The target was a FYVE-type domain-containing protein from Bilateria, with this sequence: MSDLCKSFLMTFTVPSEIMLLAYMKGNANLCRAIVRSGARMGLNNNQGINIFNYQVATKQLLFRLLDMLSKEPPWCDGSNCYECAAKFGVTTRKHHCRHCGRLLCHKCSIKEIPIIKFDLNKPVRVCDICFDVLTLGGVS

The starting binder was a nanobody: DVQLQESGGGLVQAGGSLRLSCAASGSISSFYAVGWWRQAPGKEREFVARIVRAGSPNLADSVKGRFTISIDSAENTLALQMNRLKPEDTAVYYCFAVSRSRYWGQGTQVTVSS

Co-folded model of the target and the binder:
């Protein structure tokens, strides 16, 4: 990735689709650079597609990107659960995966685990995918 | 601090079987996950199998149907039963555990000759 592209990512909010586009192209280096810049994880494009639900032969790149997180990314917001699409309201409350920052309903954030790399030493809510990443023992 | 020690590696003919064991200093049933990774010469480490707390075993596609992962709570050991071994299974096998942090054993060599 060029120095100009890296400077842009560090100076401005990353457009919601740039991470997804890099991911869809399989551009691992660009994906890693965007993650290092502290971009929000899992933002949807206009069709509701994100790096978590995009159909790929293997989730290895996604797992590597999640495993490389060194600090809690900014929390996402919205009107629907990023995992199951349930709409938030009086009976469906908002929660966040404390690893990837995705906005989730209770059902999609039941699992808890400490995140020592974030200095979160007591169990905190995580999504299923982040629980898998954190319990895989490492990703190369 | 969790300490892990693998055993049971060795040399075996293709089609043969080996059983790896991993002893842990802490109670295996208390971990969020335990499992195995392997690393062949010149390659990156690859996932083999794991058991998640209160969950089903999870195995890599390349070993499904040939390998079985289990916990012996009485012996406080994790086991990997490896059947119908292939030369491609040649690697150093590492036990891992996830509790508050990730822990790895030192590894045990498995060599499958044709």
């Amino acid at each position: 990735m060029s120095d100009l592209c890296k400077s842009f990512l560090m100076t401005f909010t990353v457009p919601s689709e740039i991470m997804l586009l890099a991911y869809m192209k399989g551009n691992a280096n660009l994906c890693r650079a965007i993650v290092r810049s502290g971009a929000r994880m899992g933002l949807n494009n206009n069709q509701g597609i994100n790096i978590f639900n995009y159909q790929v032969a293997t989730k290895q790149l996604l797992f590597r990107l999640l495993d490389m997180l060194s600090k809690e990314p900014p929390w996402c917001d919205g009107s629907n659960c990023y995992e199951c699409a349930a709409k938030f309201g009086v009976t469906t409350r908002k929660h966040h995966c404390r690893h990837c920052g995705r906005l989730l309903c209770h059902k999609c954030s039941i699992k808890e685990i400490p995140i020592i790399k974030f200095d979160l030493n007591k169990p905190v809510r995580v999504c299923d995918i982040c629980f898998d990443v954190l319990t895989l023992g490492g990703v190369s | 601090d969790v300490q892990l020690q693998e055993s049971g590696g060795g040399l075996v003919q293709a089609g043969g079987s080996l059983r790896l064991s991993c002893a842990a200093s802490g109670s295996i049933s208390s971990f969020y996950a335990v499992g195995w990774w392997r690393q062949a010469p010149g390659k990156e480490r690859e996932f083999v199998a794991r058991i998640v707390r209160a969950g089903s075993p999870n195995l890599a596609d390349s070993v499904k149907g040939r390998f079985t992962i289990s916990i012996d709570s009485a012996e406080n050991t994790l086991a990997l039963q490896m059947n119908r071994l292939k030369p491609e299974d040649t690697a150093v096998y590492y036990c891992f555990a996830v509790s508050r942090s990730r822990y790895w054993g030192q590894g045990t060599q498995v060599t499958v000759s044709s």

I'll number each chain sequentially, without an antibody scheme. The site on the target combined helical residues, including Asp67, Phe131, Asp132 and Thr135, with loop stretches from Ile113 to Asp119 and from Leu136 to Gly138. Every structure and binding effect here was inferred by computation, and none was observed experimentally.

The first variant, with aspartate in place of the binder's Arg50, was predicted to perform far worse than the starting design. In CDR2, that arginine had formed a salt bridge with the target's Asp132 and a hydrogen bond to Thr135. The variant could not be placed reliably, plausibly because like charges now faced each other.

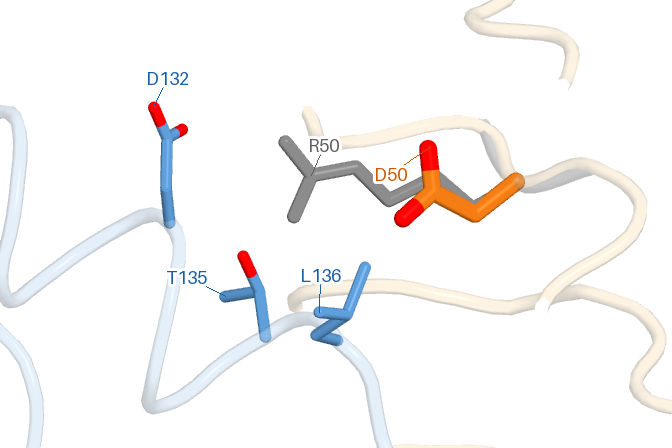
Aspartate (orange) in place of Arg50 (gray), overlaid on the earlier pose, with target residues Asp132, Thr135 and Leu136 in blue. These views use one predicted model apiece and draw its polar contacts as dashes; the text counts only contacts that most of the models share.

With valine in place of Tyr32, in CDR1, the modelled complex strengthened. Tyrosine had rested on the target's Ile113 and Pro114, whereas valine lay against Ile113 and Ile116, suggesting that a compact aliphatic group suited this greasy patch. The binder's Arg100 also gained a hydrogen bond to the Ile116 backbone. This became the working design.

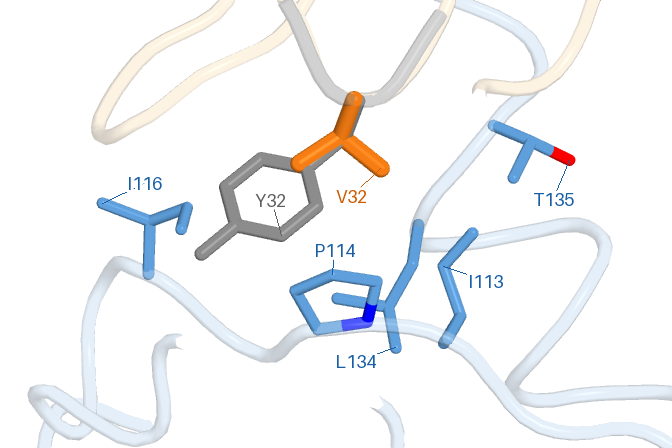
Valine in place of Tyr32, both shown in the new pose, near target Ile113, Pro114 and Ile116.

Tryptophan in place of Phe96, in CDR3, was expected to leave the nanobody less able to bind. The larger ring kept the target's Leu136 and Gly137 and added Thr135, but the binder's Trp37 and Arg50 lost some packing, perhaps through crowding.

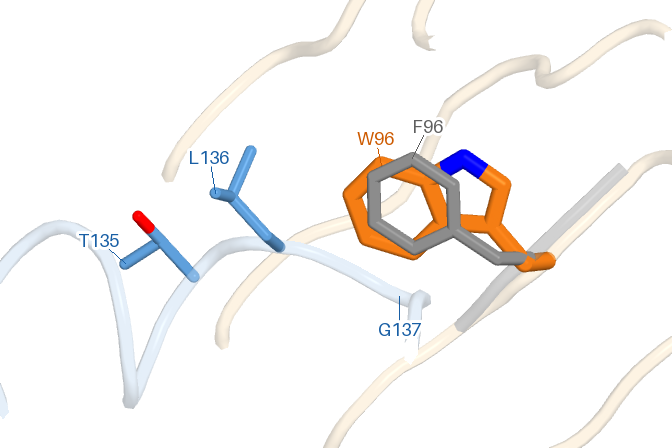
Tryptophan in place of Phe96, beside target Thr135, Leu136 and Gly137.

My read on the prediction for tyrosine in place of Arg100, also in CDR3, was a probable loss in affinity. Arginine had touched the target's Ile116 and Lys117, hydrogen-bonded to the Ile116 backbone and paired with Asp119. The uncharged ring kept only the packing against Ile116.

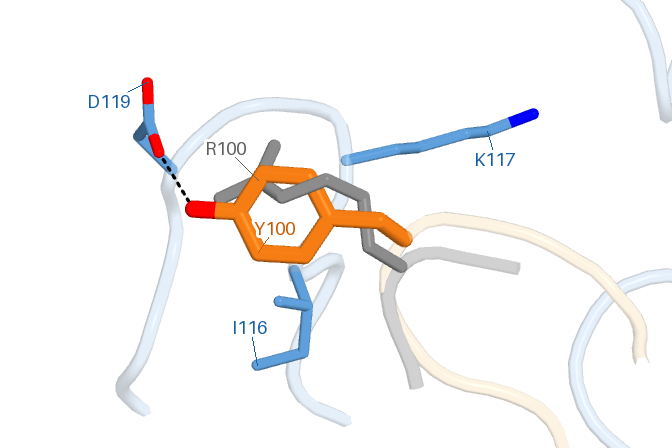
Tyrosine in place of Arg100, with target Ile116, Lys117 and Asp119.

The variant with glutamine in place of Arg100 performed worse in the calculations than the working design. It too retained only the Ile116 packing, so polarity without a positive charge apparently fell short near the target's Asp119.

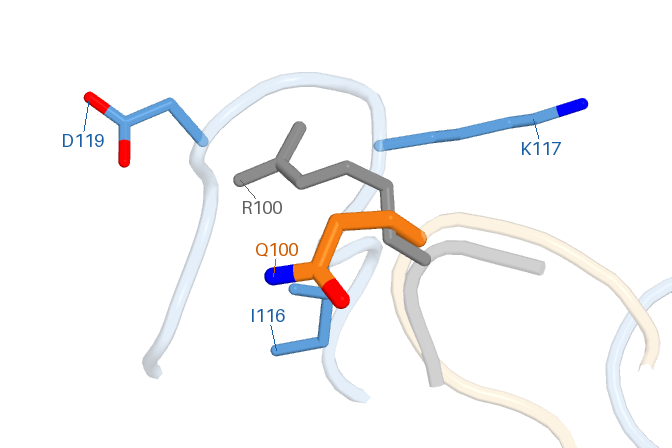
Glutamine in place of Arg100, near target Ile116, Lys117 and Asp119.

Owing to phenylalanine in place of Arg102, in CDR3, the predicted complex weakened greatly. Arginine had made a salt bridge with the target's Asp67 and a hydrogen bond to the Val133 backbone. The ring still touched Asp67 and Gly137 but could make neither bond, probably leaving the carboxylate covered without a polar partner.

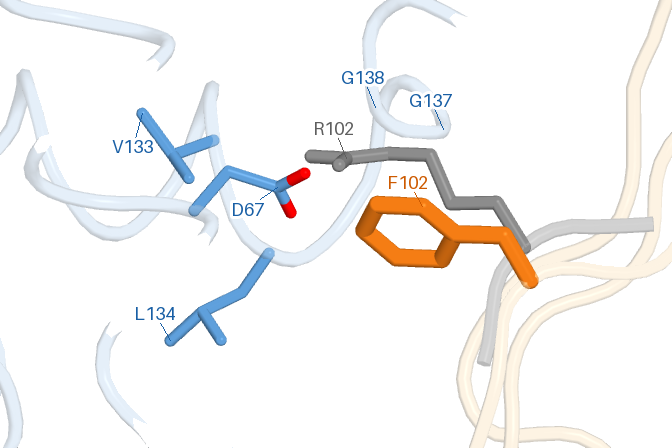
Phenylalanine in place of Arg102, with target Asp67, Val133 and Gly137.

Isoleucine in place of Val32, together with valine in place of Arg102, was expected to leave the nanobody far less able to bind. No dependable pose emerged. Losing the polar link to the target's Asp67 was a plausible cause, though the two mutations were not separated.

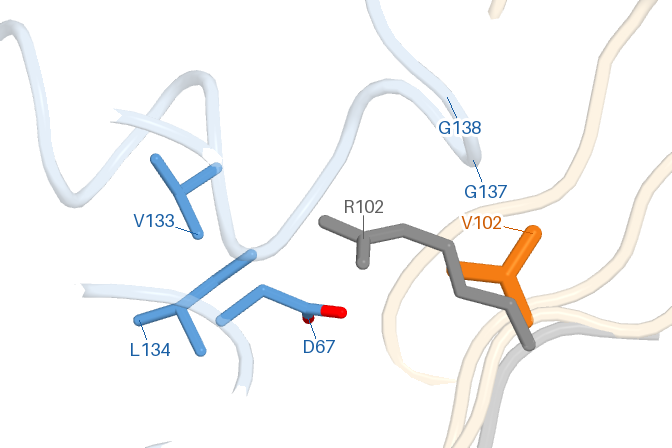
Valine in place of Arg102, overlaid on the earlier pose, near target Asp67, Val133 and Gly137.

For glutamate in place of Arg50 with asparagine in place of Phe96, I read the prediction as a large loss in affinity. The binder found no convincing position. The pair reversed the charge facing the target's Asp132 and removed a ring from Leu136 and Gly137, and either could have contributed.

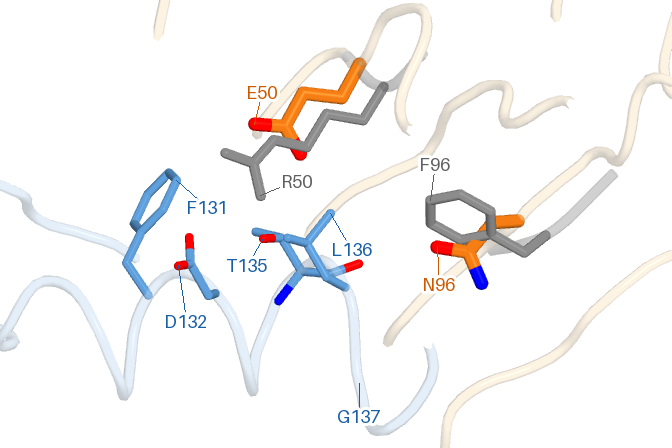
Glutamate in place of Arg50 and asparagine in place of Phe96, with target Asp132, Leu136 and Gly137.

The variant with serine in place of Arg50 was computed to perform worse than the working design. Serine touched the target's Phe131 but lacked the bonds to Asp132 and Thr135. The binder shifted, and its framework Trp37 lost a hydrogen bond to the backbone of target Leu136. Arg50 therefore seemed to help hold the whole nanobody in position.

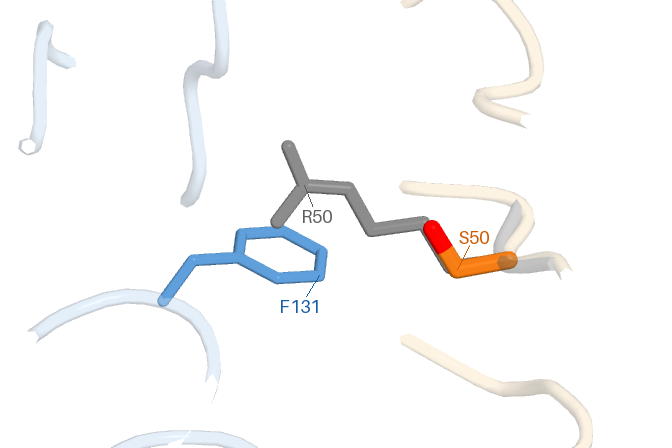
Serine in place of Arg50, both shown in the new pose, beside target Phe131.

With glutamate in place of Arg53 and lysine in place of Arg100, the modelled complex weakened. Position 53, in CDR2, only grazed the target before and after. Lysine lay against the target's Lys117, without arginine's bonds to Asp119 and Ile116. That loss may have mattered, but so may the charge reversal at 53.

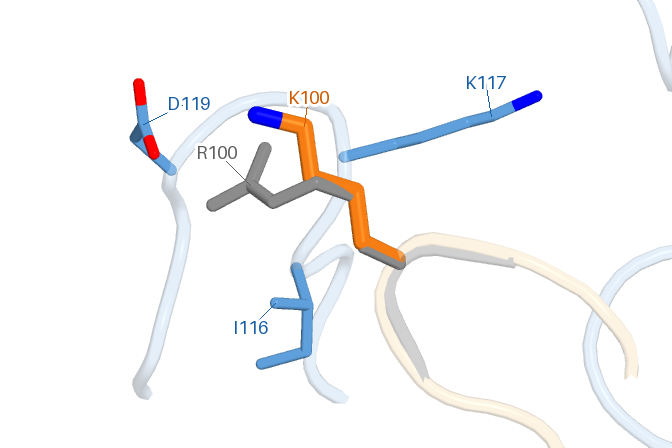
Lysine in place of Arg100, with target Ile116, Lys117 and Asp119.

Valine in place of Arg100 was predicted to leave the nanobody less able to bind. Short and nonpolar, it merely brushed the target's Ile116 and Lys117 and offered nothing to Asp119.

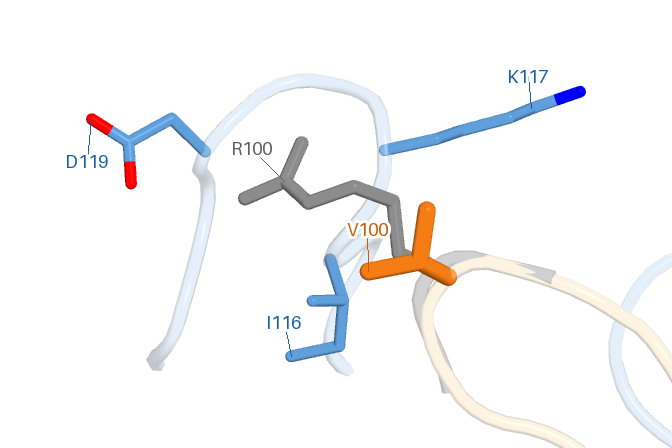
Valine in place of Arg100, near target Ile116, Lys117 and Asp119.

My read on asparagine in place of Arg102 was a probable gain in computed affinity. A hydrogen bond replaced the salt bridge to the target's Asp67, the Gly137 contact stayed, and the bond to Val133 went. Set beside phenylalanine, this suggested that Asp67 needed a polar partner, though not necessarily a charged one. Asn102 joined Val32 in the working design.

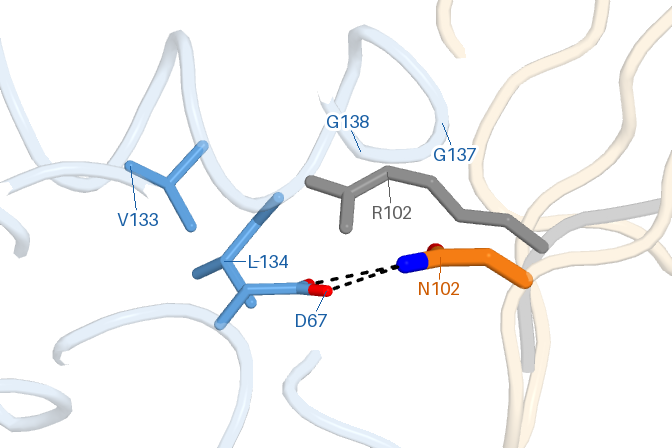
Asparagine in place of Arg102, with target Asp67, Val133 and Gly137.

The variant with threonine in place of Phe96 and arginine in place of Ser99 was predicted to outperform the working design. Phenylalanine had by then spanned the target's Thr135 to Gly137, while threonine touched only Leu136, and the binder's Phe47 traded Leu136 for Gly137 and Gly138. Position 99, in CDR3, only skimmed target Ile116 and Lys117 either way. These contacts did not clearly explain the gain or assign it to one mutation. Both were carried forward.

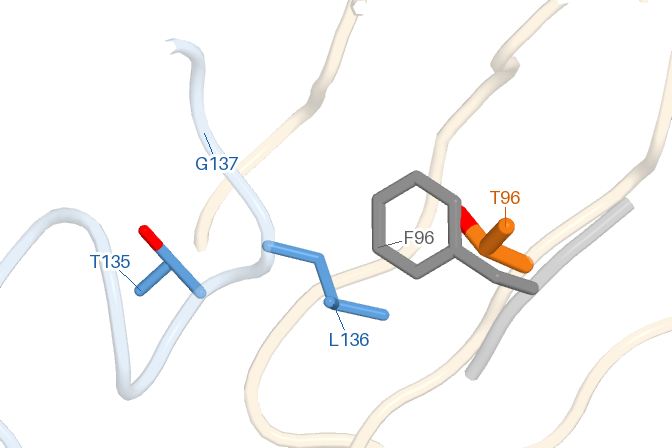
Threonine in place of Phe96, beside target Thr135, Leu136 and Gly137.

Owing to asparagine in place of Arg100 and glycine in place of Asn102, the computed complex weakened sharply, leaving no trustworthy pose. The mutations removed the existing partners of the target's Asp119 and Asp67 at once, which probably left CDR3 poorly anchored.

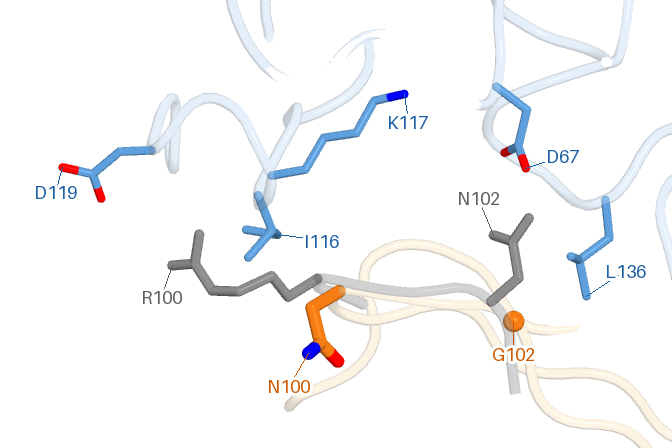
Asparagine in place of Arg100 and glycine in place of Asn102, with target Asp67, Ile116 and Asp119.

Aspartate in place of Arg50, now made on the updated working design, was expected to leave it far less able to bind. Again the binder could not be positioned with confidence. The accumulated mutations evidently had not made arginine's bonds to target Asp132 and Thr135 dispensable.

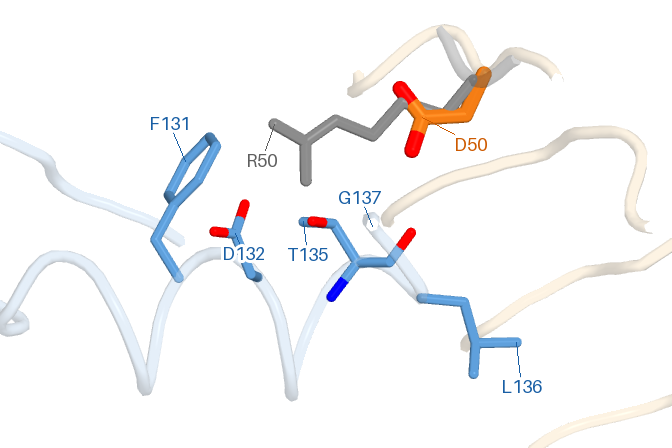
Aspartate in place of Arg50, overlaid on the earlier pose, near target Phe131, Asp132 and Thr135.

For lysine in place of Arg100, this time alone, my read was probably no real difference in predicted affinity. Lysine gave up the contacts with the target's Ile116 but kept the salt bridge to Asp119, which pointed to charge pairing as this position's main job. The working design kept arginine.

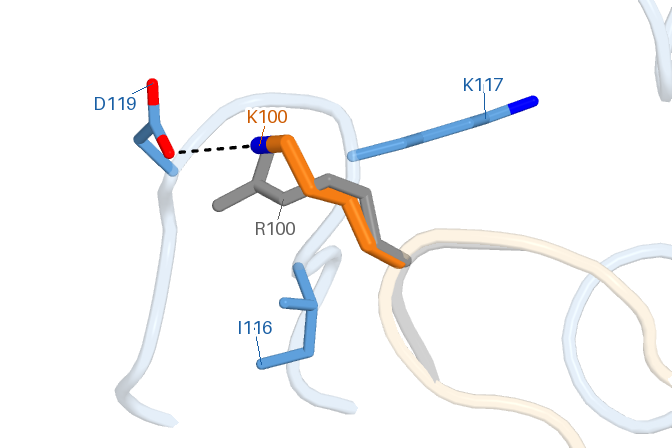
Lysine in place of Arg100, beside target Ile116, Lys117 and Asp119.

The best design overall carried Val32, Thr96, Arg99 and Asn102. Its interface was modelled with confidence, and it was predicted to bind far better than the start. This was its sequence: DVQLQESGGGLVQAGGSLRLSCAASGSISSFVAVGWWRQAPGKEREFVARIVRAGSPNLADSVKGRFTISIDSAENTLALQMNRLKPEDTAVYYCTAVRRSNYWGQGTQVTVSS

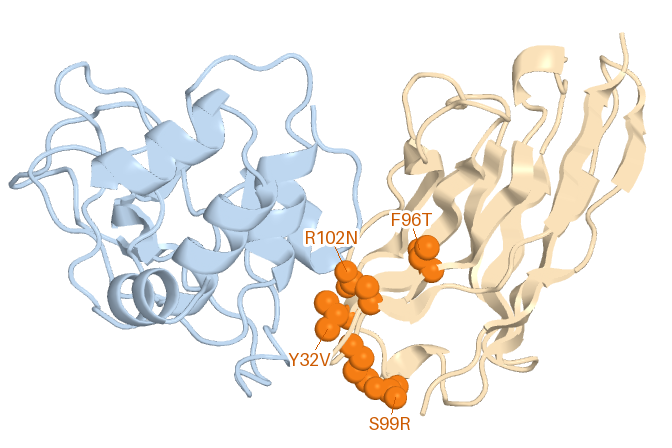
The final complex, with the target pale blue, the binder pale orange and side chains that differ from the start as orange spheres.

So what did this target want from a binder? The predictions favored a partner for each of three target aspartates: arginine at binder position 50 for Asp132, arginine or lysine at 100 for Asp119, and a hydrogen-bonding side chain at 102 for Asp67, with asparagine the best tried. They also favored a compact hydrophobic residue at 32 against the target's Ile113 and Ile116, and threonine at 96 when accompanied by arginine at 99. The binder's Trp37 and Phe47, never varied, held the target loop from Leu136 to Gly138. The choices to avoid, by these predictions, were an acid or serine at 50, an uncharged residue at 100, a nonpolar one at 102, and the bulk of tryptophan at 96.